Student: The target is an acid phosphatase from Oomycota, with this sequence: MNVLFVCTSNTCRSPVAELFAVEWLKRRLGLSRAQQEEKGIRIHSAAITDAFDREGSPASAHAVSVMHQYNIDLSLHRSRLLTEQMCAEADYIVCVSMGHRDKVRELYPNIRTMKATLCTFERDVPDPWHMDYETYTENVAMMEEVVRDFMEKTFTTE

The starting minibinder is: QEPSLERLKAFMKSAKYDKKALKEFDKILKKEEKKGFKEGKNFDDPKSPDYLFFKFIRKLLFN

The two are predicted to dock like this:
């Protein structure tokens, strides 16, 4: 199972989603991230563009700080650009909004012939980029909810 | 974290934004240049015109 979360810059929403999904699997399956990978479960994230944050950028400092409240260390994250290879390897490409999903489909039209389900969360997640700490707190809380919902629907109905 | 107008323009071309979106982008950019926009070179203040321009553009591109 390969799950790929996608946002604009891969500096908040998608890496937060990645680590919440890893945490959900730890709690549900009793598997560390390394054990998940050993069993062929890969959770990762990527950016649509490097226009706003260069590839290799750390997560936003506010996002790192807020994730500490969840006992999750986001400080080692470095942003990656989405590639066609990532799309080809994915079982799920989960975009933070319908606008992101539509743009991924346009950038990578061959997805329709690939195995991946290109989808969104139940709700579009607002962009917190360069906003205050309270905005990031609310954004991360929303991310926790929408990721939990996605993981429950995807892993418990199979 | 360094926003880049060059990379933004390249992305907008590769992402096939239509003429209407590109024209709106050009109008916004010209307006911000009159206010002192410097292509994101003023990254010391996230409330600077440079960061505010890129925040606004991110909203327009992804709704």
């Amino acid at each position: 199972m390969n799950v790929l979360f996608v946002c604009t810059s891969n500096t908040c929403r998608s890496p937060v989603a990645e680590l919440f999904a890893v945490e959900w699997l730890k709690r549900r399956l009793g598997l560390s991230r390394a054990q998940q990978e050993e069993k062929g479960i890969r959770i990762h994230s990527a950016a649509i563009t490097d226009a706003f944050d260069r590839e290799g950028s750390p997560a936003s400092a506010h996002a790192v700080s807020v994730m500490h409240q969840y006992n999750i260390d986001l400080s080692l994250h470095r942003s990656r650009l989405l590639t066609e290879q990532m799309c080809a390897e994915a079982d799920y490409i989960v975009c933070v909004s319908m606008g992101h999903r539509d743009k991924v489909r346009e950038l990578y039209p061959n997805i329709r012939t690939m195995k991946a389900t290109l989808c969104t969360f139940e709700r579009d997640v607002p962009d917190p980029w360069h906003m205050d700490y309270e905005t990031y707190t609310e954004n991360v809380a929303m991310m926790e909810e929408v990721v939990r919902d996605f993981m429950e629907k995807t892993f418990t109905t199979e | 974290q360094e926003p880049s107008l060059e990379r933004l323009k390249a992305f907008m071309k590769s992402a096939k934004y239509d003429k209407k979106a590109l024209k709106e982008f050009d109008k916004i950019l010209k307006k911000e240049e009159k206010k002192g926009f410097k292509e994101g070179k003023n990254f010391d203040d996230p409330k600077s015109p440079d960061y505010l321009f890129f925040k606004f553009i991110r909203k327009l591109l992804f709704n």

All structures and binding outcomes here are computed predictions, not measurements.

In the first trial, is I57M a gain or a loss for binding, in your view?

Tutor: Seemingly neither; the prediction is a wash. Ile57, in the binder's third helix, rests against the target's Phe52, and methionine does likewise. Binder Phe62 also picks up a contact with target Thr49. Either nonpolar side chain appears to suit the Phe52 ring, and the starting design remains the current lead.

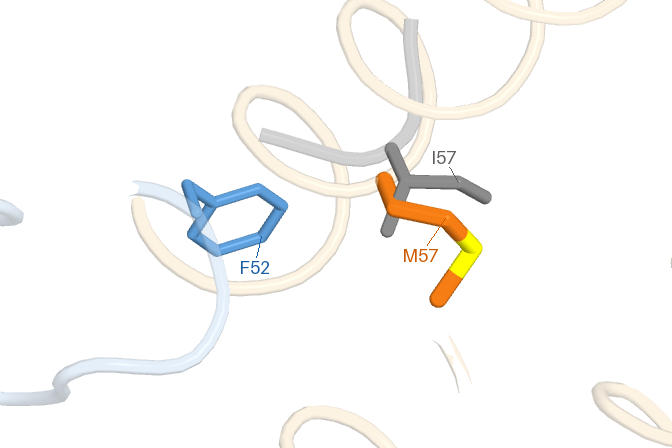
I57M beside target Phe52, with the old side chain in gray, the new one in orange and the target's residues in blue. Each close-up shows one of several predicted models, with close polar atoms joined by dashes; the text follows the consensus of the predictions, so the two can differ.

Student: K55R: keep or toss, binding-wise?

Tutor: Either, as predicted binding is about the same. Binder Lys55, also in helix 3, lies against target Trp129. Arginine offers a similarly long, positive side chain and makes the same contact. The current lead retains lysine.

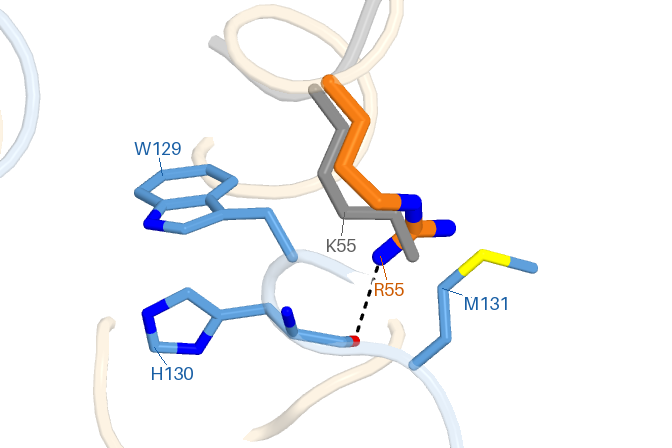
K55R with target Trp129, His130 and Met131.

Student: Predict the effect of K55Y+I57Y on complex formation.

Tutor: It is predicted to be strongly disfavoured. The original residues touch target Trp129 and Phe52, whereas the double mutant cannot be placed reliably on the target. The bulky rings may crowd this surface, but neither mutation can be blamed individually.

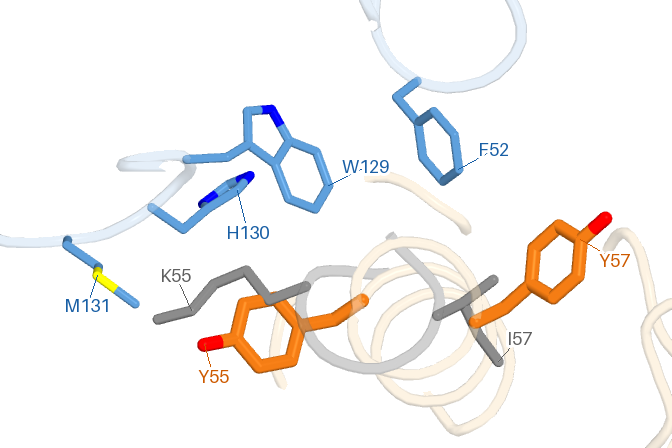
K55Y+I57Y with target Phe52, Trp129, His130 and Met131.

Student: Is the F54Y variant going to bind the target worse?

Tutor: No, about equally, by the prediction. Phe54 in binder helix 3 meets the target's aromatic Phe52 and Trp129. Tyrosine preserves the ring and both contacts, so its hydroxyl seems tolerated. The current lead is unchanged.

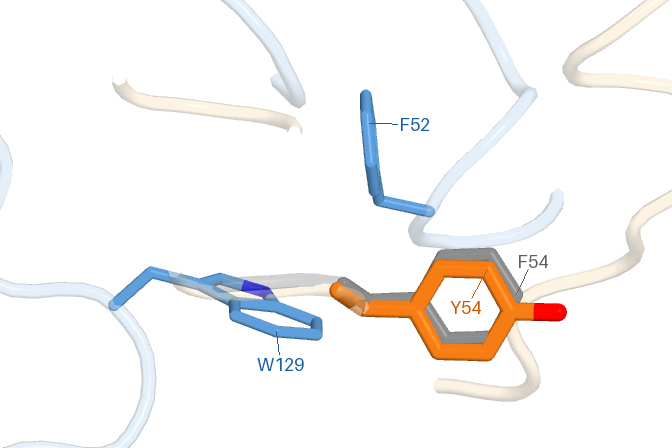
F54Y beside target Phe52 and Trp129.

Student: What does F62L mean for target engagement?

Tutor: Probably no change, as modelled. Binder Phe62, at the end of helix 3, nestles against target Thr8, Ile48, His100 and Lys103. Leucine gives up His100 but reaches the rest, which suggests that a sizeable hydrophobic side chain is enough here. Phenylalanine stays in the current lead.

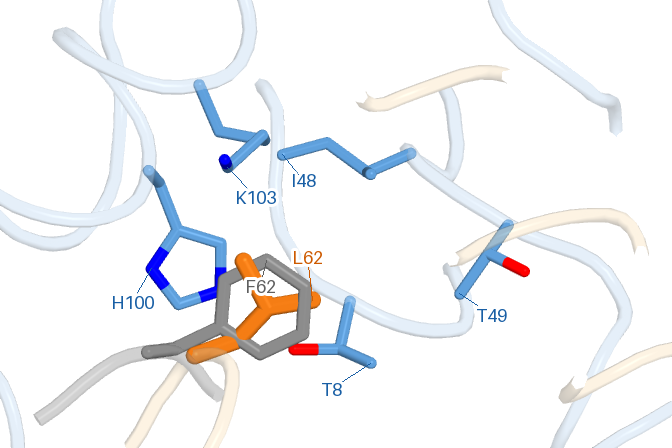
F62L among target Thr8, Ile48, Thr49, His100 and Lys103.

Student: Is F62S a gain or a loss?

Tutor: Seemingly a large loss in predicted binding, with no dependable placement of the binder. Serine is small and polar, and probably cannot cover the patch around target Thr8 and Ile48 as phenylalanine and leucine do.

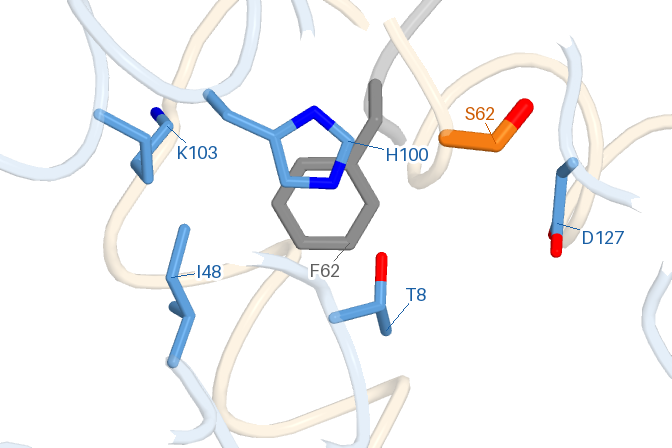
F62S laid onto the earlier design's pose, with target Thr8, Ile48, His100 and Lys103.

Student: R58K: keep or toss?

Tutor: Toss; predicted binding worsens. Arg58 in binder helix 3 lies against target Thr8, Phe52 and Trp129, hydrogen-bonds to Ser9 and forms a salt bridge with Asp127, despite the target's positive Arg13 nearby. Lysine retains the packing and salt bridge but loses the Ser9 bond, and binder Tyr17 loses touch with target Lys103. Arginine's broad guanidinium group may be better at serving several polar partners at once.

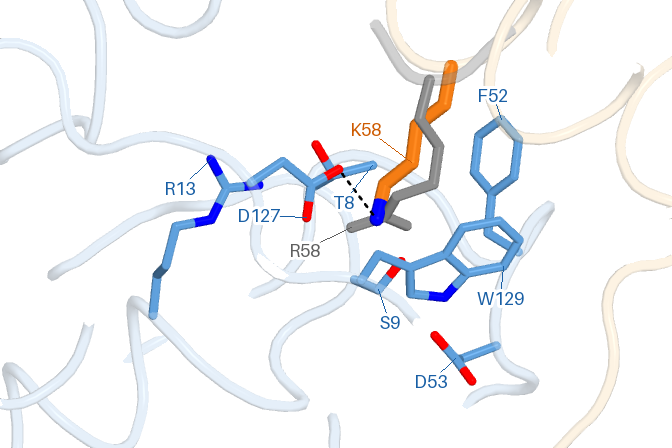
R58K with target Thr8, Ser9, Arg13, Phe52, Asp127 and Trp129.

Student: Predict how F43Y+K55R affects complex formation.

Tutor: It is predicted to leave it essentially unaffected. Binder position 43, in a loop, has no steady target contact with either ring. Arg55 still touches target Trp129, and here also reaches Met131 and hydrogen-bonds to the His130 backbone. Extra contacts need not make a better design, and neither mutation is carried forward.

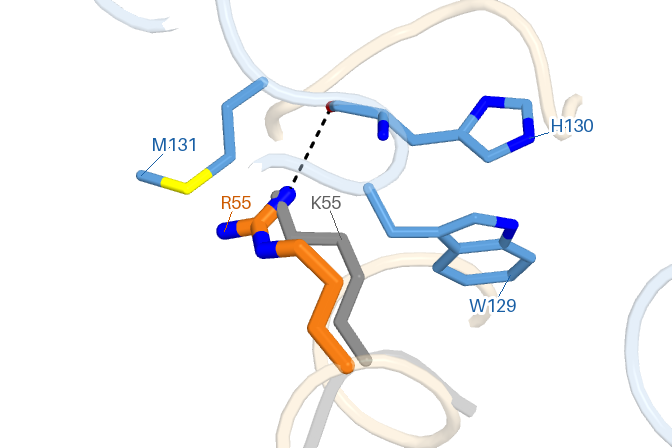
K55R, from F43Y+K55R, near target Trp129, His130 and Met131.

Student: Is R58Y going to bind worse?

Tutor: Yes, far worse in the prediction, which finds no convincing bound arrangement. Tyrosine cannot reproduce arginine's salt bridge to target Asp127, and its rigid ring may fit poorly where a flexible chain reaches toward target Ser9.

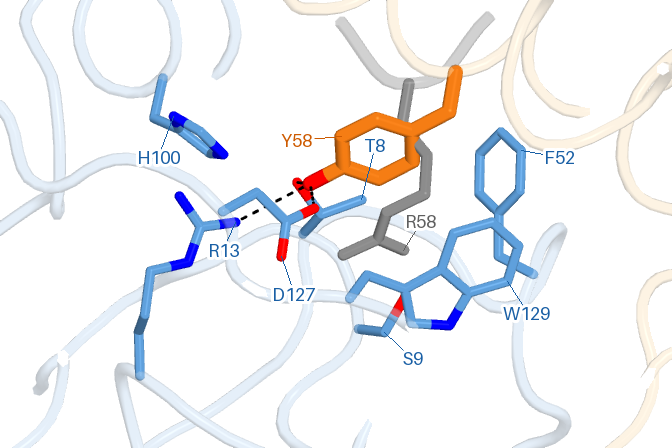
R58Y with target Ser9, Arg13, Phe52, Asp127 and Trp129.

Student: What is the consequence of Y17D for target engagement?

Tutor: Much weaker engagement is expected. Tyr17, in a binder loop, leans on target Lys103, and with aspartate the binder's position becomes uncertain. A negative charge beside lysine might look attractive, but the ring's broad packing surface, or its support of the loop, may matter more.

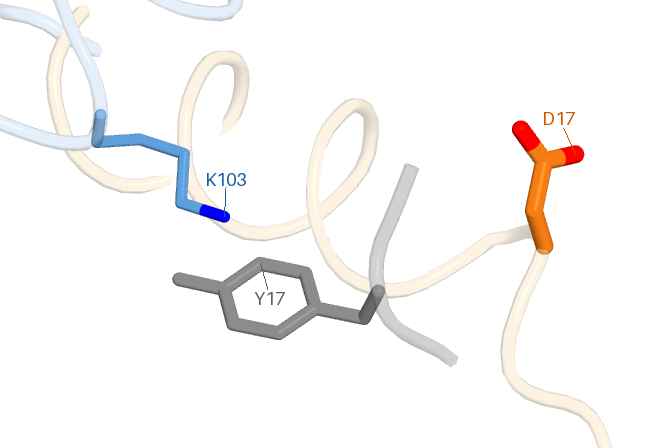
Y17D laid onto the earlier design's pose, beside target Lys103.

Student: Would you call S4V+R58L a gain or a loss?

Tutor: A loss, going by the prediction. The binder's loop residue Ser4 shares a backbone hydrogen bond with target Ala51, while Val4 touches target Phe52 instead. Leu58 still meets target Phe52 and Trp129, but forfeits Thr8, the Ser9 bond and the Asp127 salt bridge. Losing these polar links plausibly hurts, though this trial cannot divide the cost between the mutations.

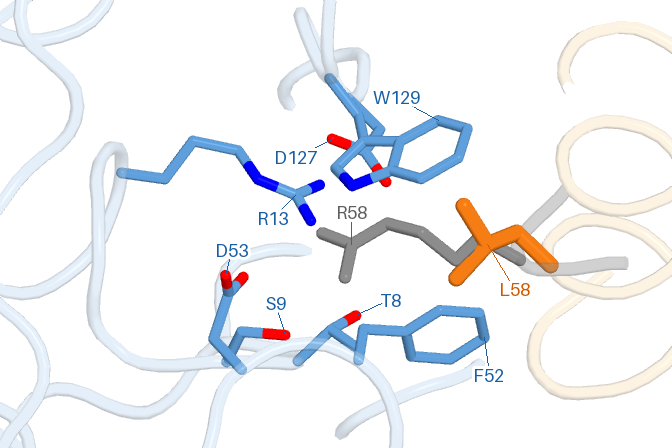
R58L with target Thr8, Ser9, Phe52, Asp127 and Trp129.

Student: P3I: keep or toss?

Tutor: Toss; modelled binding worsens. Pro3, in the binder's opening loop, sits against target Phe52 and Trp129. So does isoleucine, and binder Ala15 even gains a contact with target Leu107, so the contacts don't explain the decline. Proline's constrained backbone may help hold the loop in shape.

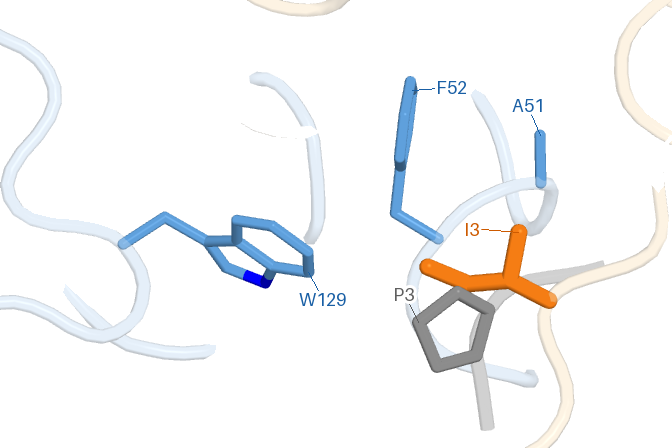
P3I beside target Ala51, Phe52 and Trp129.

Student: Predict the outcome of R7Q+F54L for complex formation.

Tutor: It is predicted to be heavily disfavoured, and no trustworthy pose emerges. Arg7 in binder helix 1 forms a salt bridge with target Asp50 and hydrogen-bonds to its backbone, while binder Phe54 meets target Phe52 and Trp129. Glutamine removes the charge and leucine the aromatic ring. Either or both could be responsible.

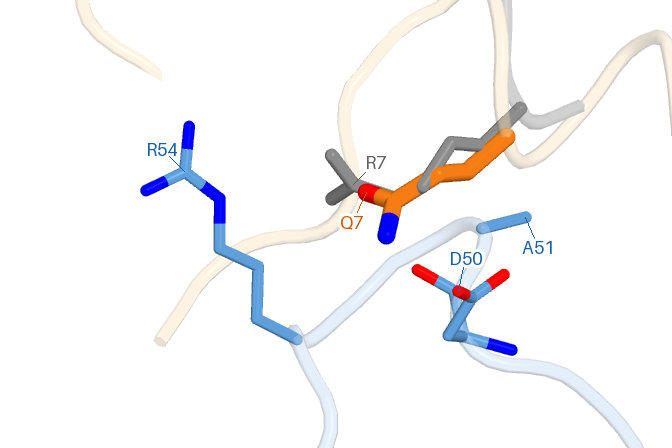
R7Q laid onto the earlier design's pose, with target Asp50, Ala51 and Arg54.

Student: Is L52S+F54Y going to bind worse?

Tutor: No, it is predicted to bind better, and it becomes the current lead. Binder position 52, in helix 3, makes no lasting target contact as leucine or serine, and Tyr54 touches target Phe52 and Trp129 just as phenylalanine does. Since F54Y alone is neutral, L52S seems to contribute, by itself or together with the tyrosine. The contacts at these positions don't reveal how.

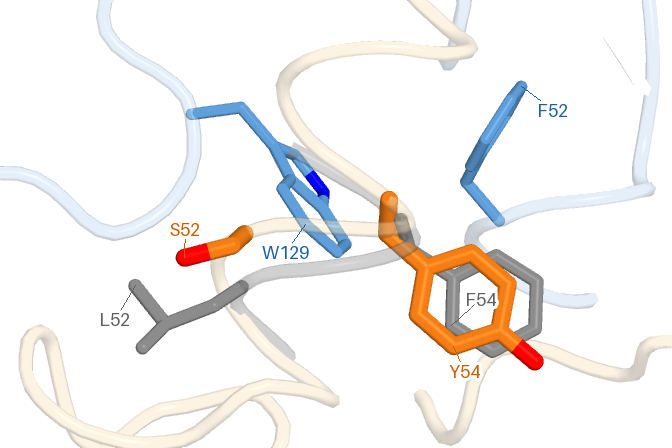
L52S+F54Y with target Phe52 and Trp129.

Student: On that new lead, what does R7E+R58Y do to engagement?

Tutor: Predicted engagement is far weaker, with no well-defined complex. Glutamate puts a negative charge where binder Arg7 contacts the acidic target Asp50, inviting repulsion. Tyrosine removes the arginine that links to target Ser9 and Asp127. R58Y is already very damaging in the starting design, so the share due to R7E is unknown.

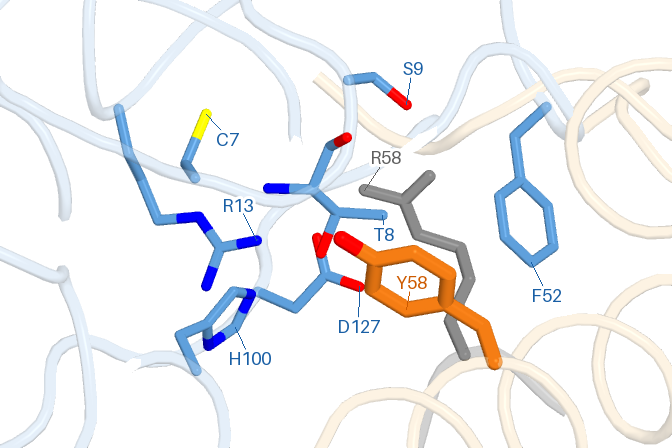
R58Y laid onto the earlier design's pose, with target Thr8, Ser9, Arg13, Phe52 and Asp127.

Student: Is L8I a gain or a loss, in your view?

Tutor: Seemingly a gain in computed binding, so it joins L52S+F54Y in the current lead. At this position in binder helix 1, both isomers touch target Ala51 and Phe52. Elsewhere, binder Arg7 gains a contact with target Ala51, the backbone of binder Ala15 hydrogen-bonds to target Lys103, and binder Tyr51 trades target His130 for Met131. Hydrogen bonds from binder Gln1 and Lys55 to target Ser57 and Trp129, respectively, disappear. Isoleucine branches closer to the backbone and may seat the helix a little differently.

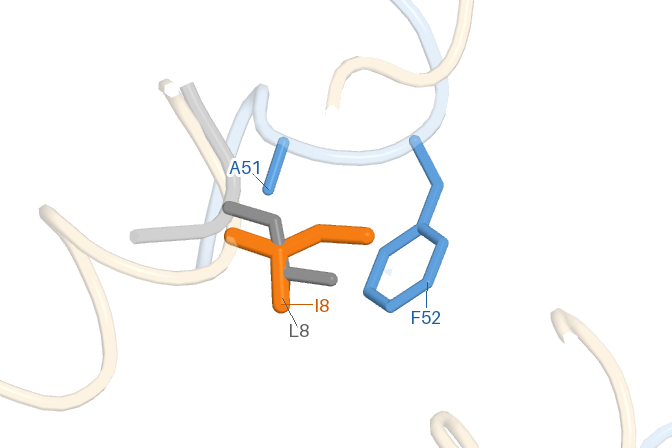
L8I beside target Ala51 and Phe52.

Student: L61N: keep or toss?

Tutor: Toss; predicted binding worsens sharply, and the binder has no settled position. Leu61 in binder helix 3 is part of the nonpolar cluster around target Phe52. Asparagine is similar in shape, but its polar amide is probably costly to bury against that ring.

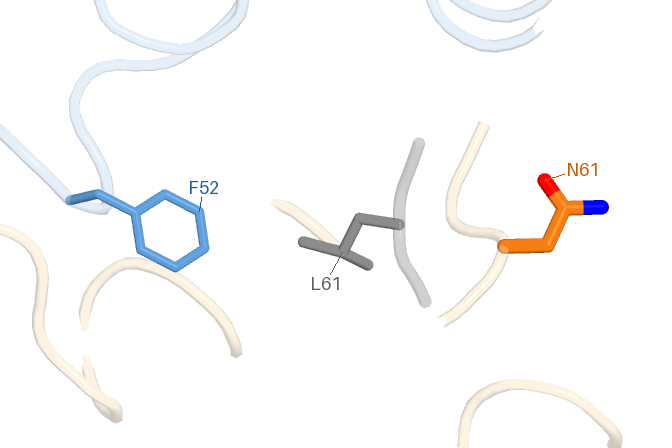
L61N laid onto the earlier design's pose, beside target Phe52.

Student: Predict the effect of K16G on complex formation.

Tutor: It is predicted to be disfavoured. Neither lysine nor glycine at this binder loop position touches the target consistently. Other contacts shift, with binder Phe11 reaching target Leu107 and binder Tyr51 leaving target Met131, but they offer no clear explanation. Glycine may loosen the loop that carries Tyr17.

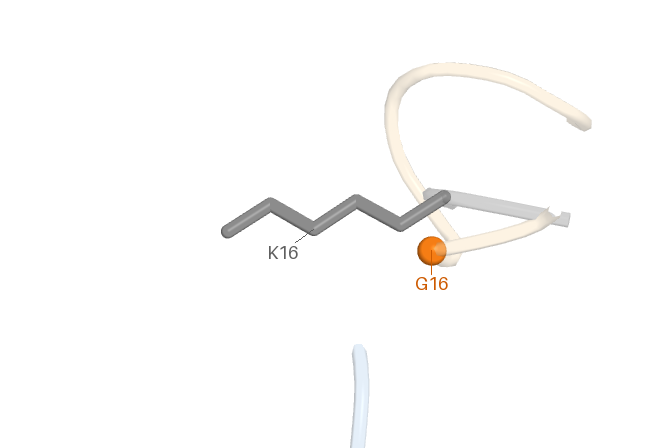
K16G, with no target residue close enough to be drawn.

Student: Is N42G+I57M going to bind worse?

Tutor: Yes, worse, as modelled. Binder loop position 42 has no stable target contact before or after, and Met57 keeps isoleucine's contact with target Phe52. Among other shifts, binder Ala15 loses its bond to target Lys103. I57M is neutral in the starting design, which casts suspicion on glycine's flexibility, but the background differs and N42G is not tried alone.

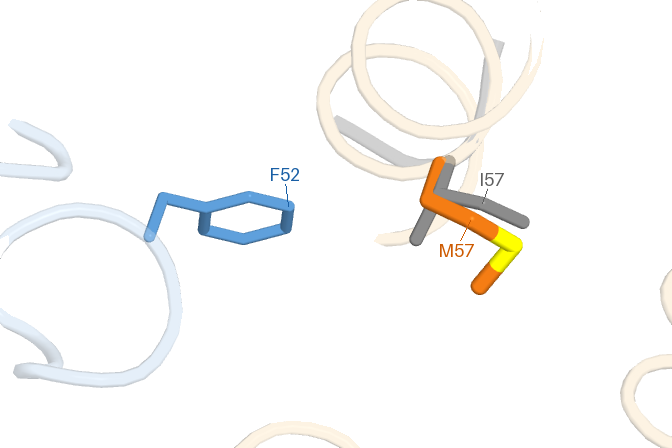
I57M, from N42G+I57M, beside target Phe52.

Student: Which design comes out best overall?

Tutor: The one carrying L8I+L52S+F54Y. It is predicted to bind far better than the start, and its interface is modelled with confidence. Its sequence is: QEPSLERIKAFMKSAKYDKKALKEFDKILKKEEKKGFKEGKNFDDPKSPDYSFYKFIRKLLFN

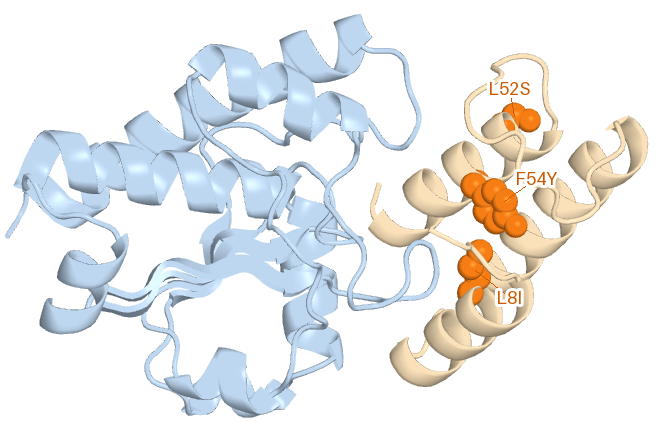
The whole final complex, with the target in pale blue, the binder in pale orange and the side chains of L8I+L52S+F54Y as orange spheres.

Student: So what does this target want from a binder?

Tutor: The predictions favour a largely nonpolar surface around target Phe52, built from binder Pro3, Ile8, Tyr54, Ile57 and Leu61, with Pro3 and Tyr54 also meeting target Trp129. In the binder, they prefer proline to isoleucine at 3, isoleucine to leucine at 8, and leucine to asparagine at 61. As single changes, tyrosine at 54 and methionine at 57 are tolerated, and Ser52 paired with Tyr54 is an improvement.

They also favour arginine at binder position 58, reaching target Ser9 and Asp127; even lysine falls short. Position 62 needs a substantial hydrophobic residue, phenylalanine or leucine, against target Thr8 and Ile48. Binder Tyr17 is worth retaining beside target Lys103, as is binder Arg7 beside target Asp50, although Arg7 is only ever changed alongside another residue.

They argue against serine at 62, asparagine at 61, aspartate at 17, and tyrosine at 58 or at 55 and 57 together. Glycine in the binder's loops also calls for caution, even where the residue it replaces does not touch the target.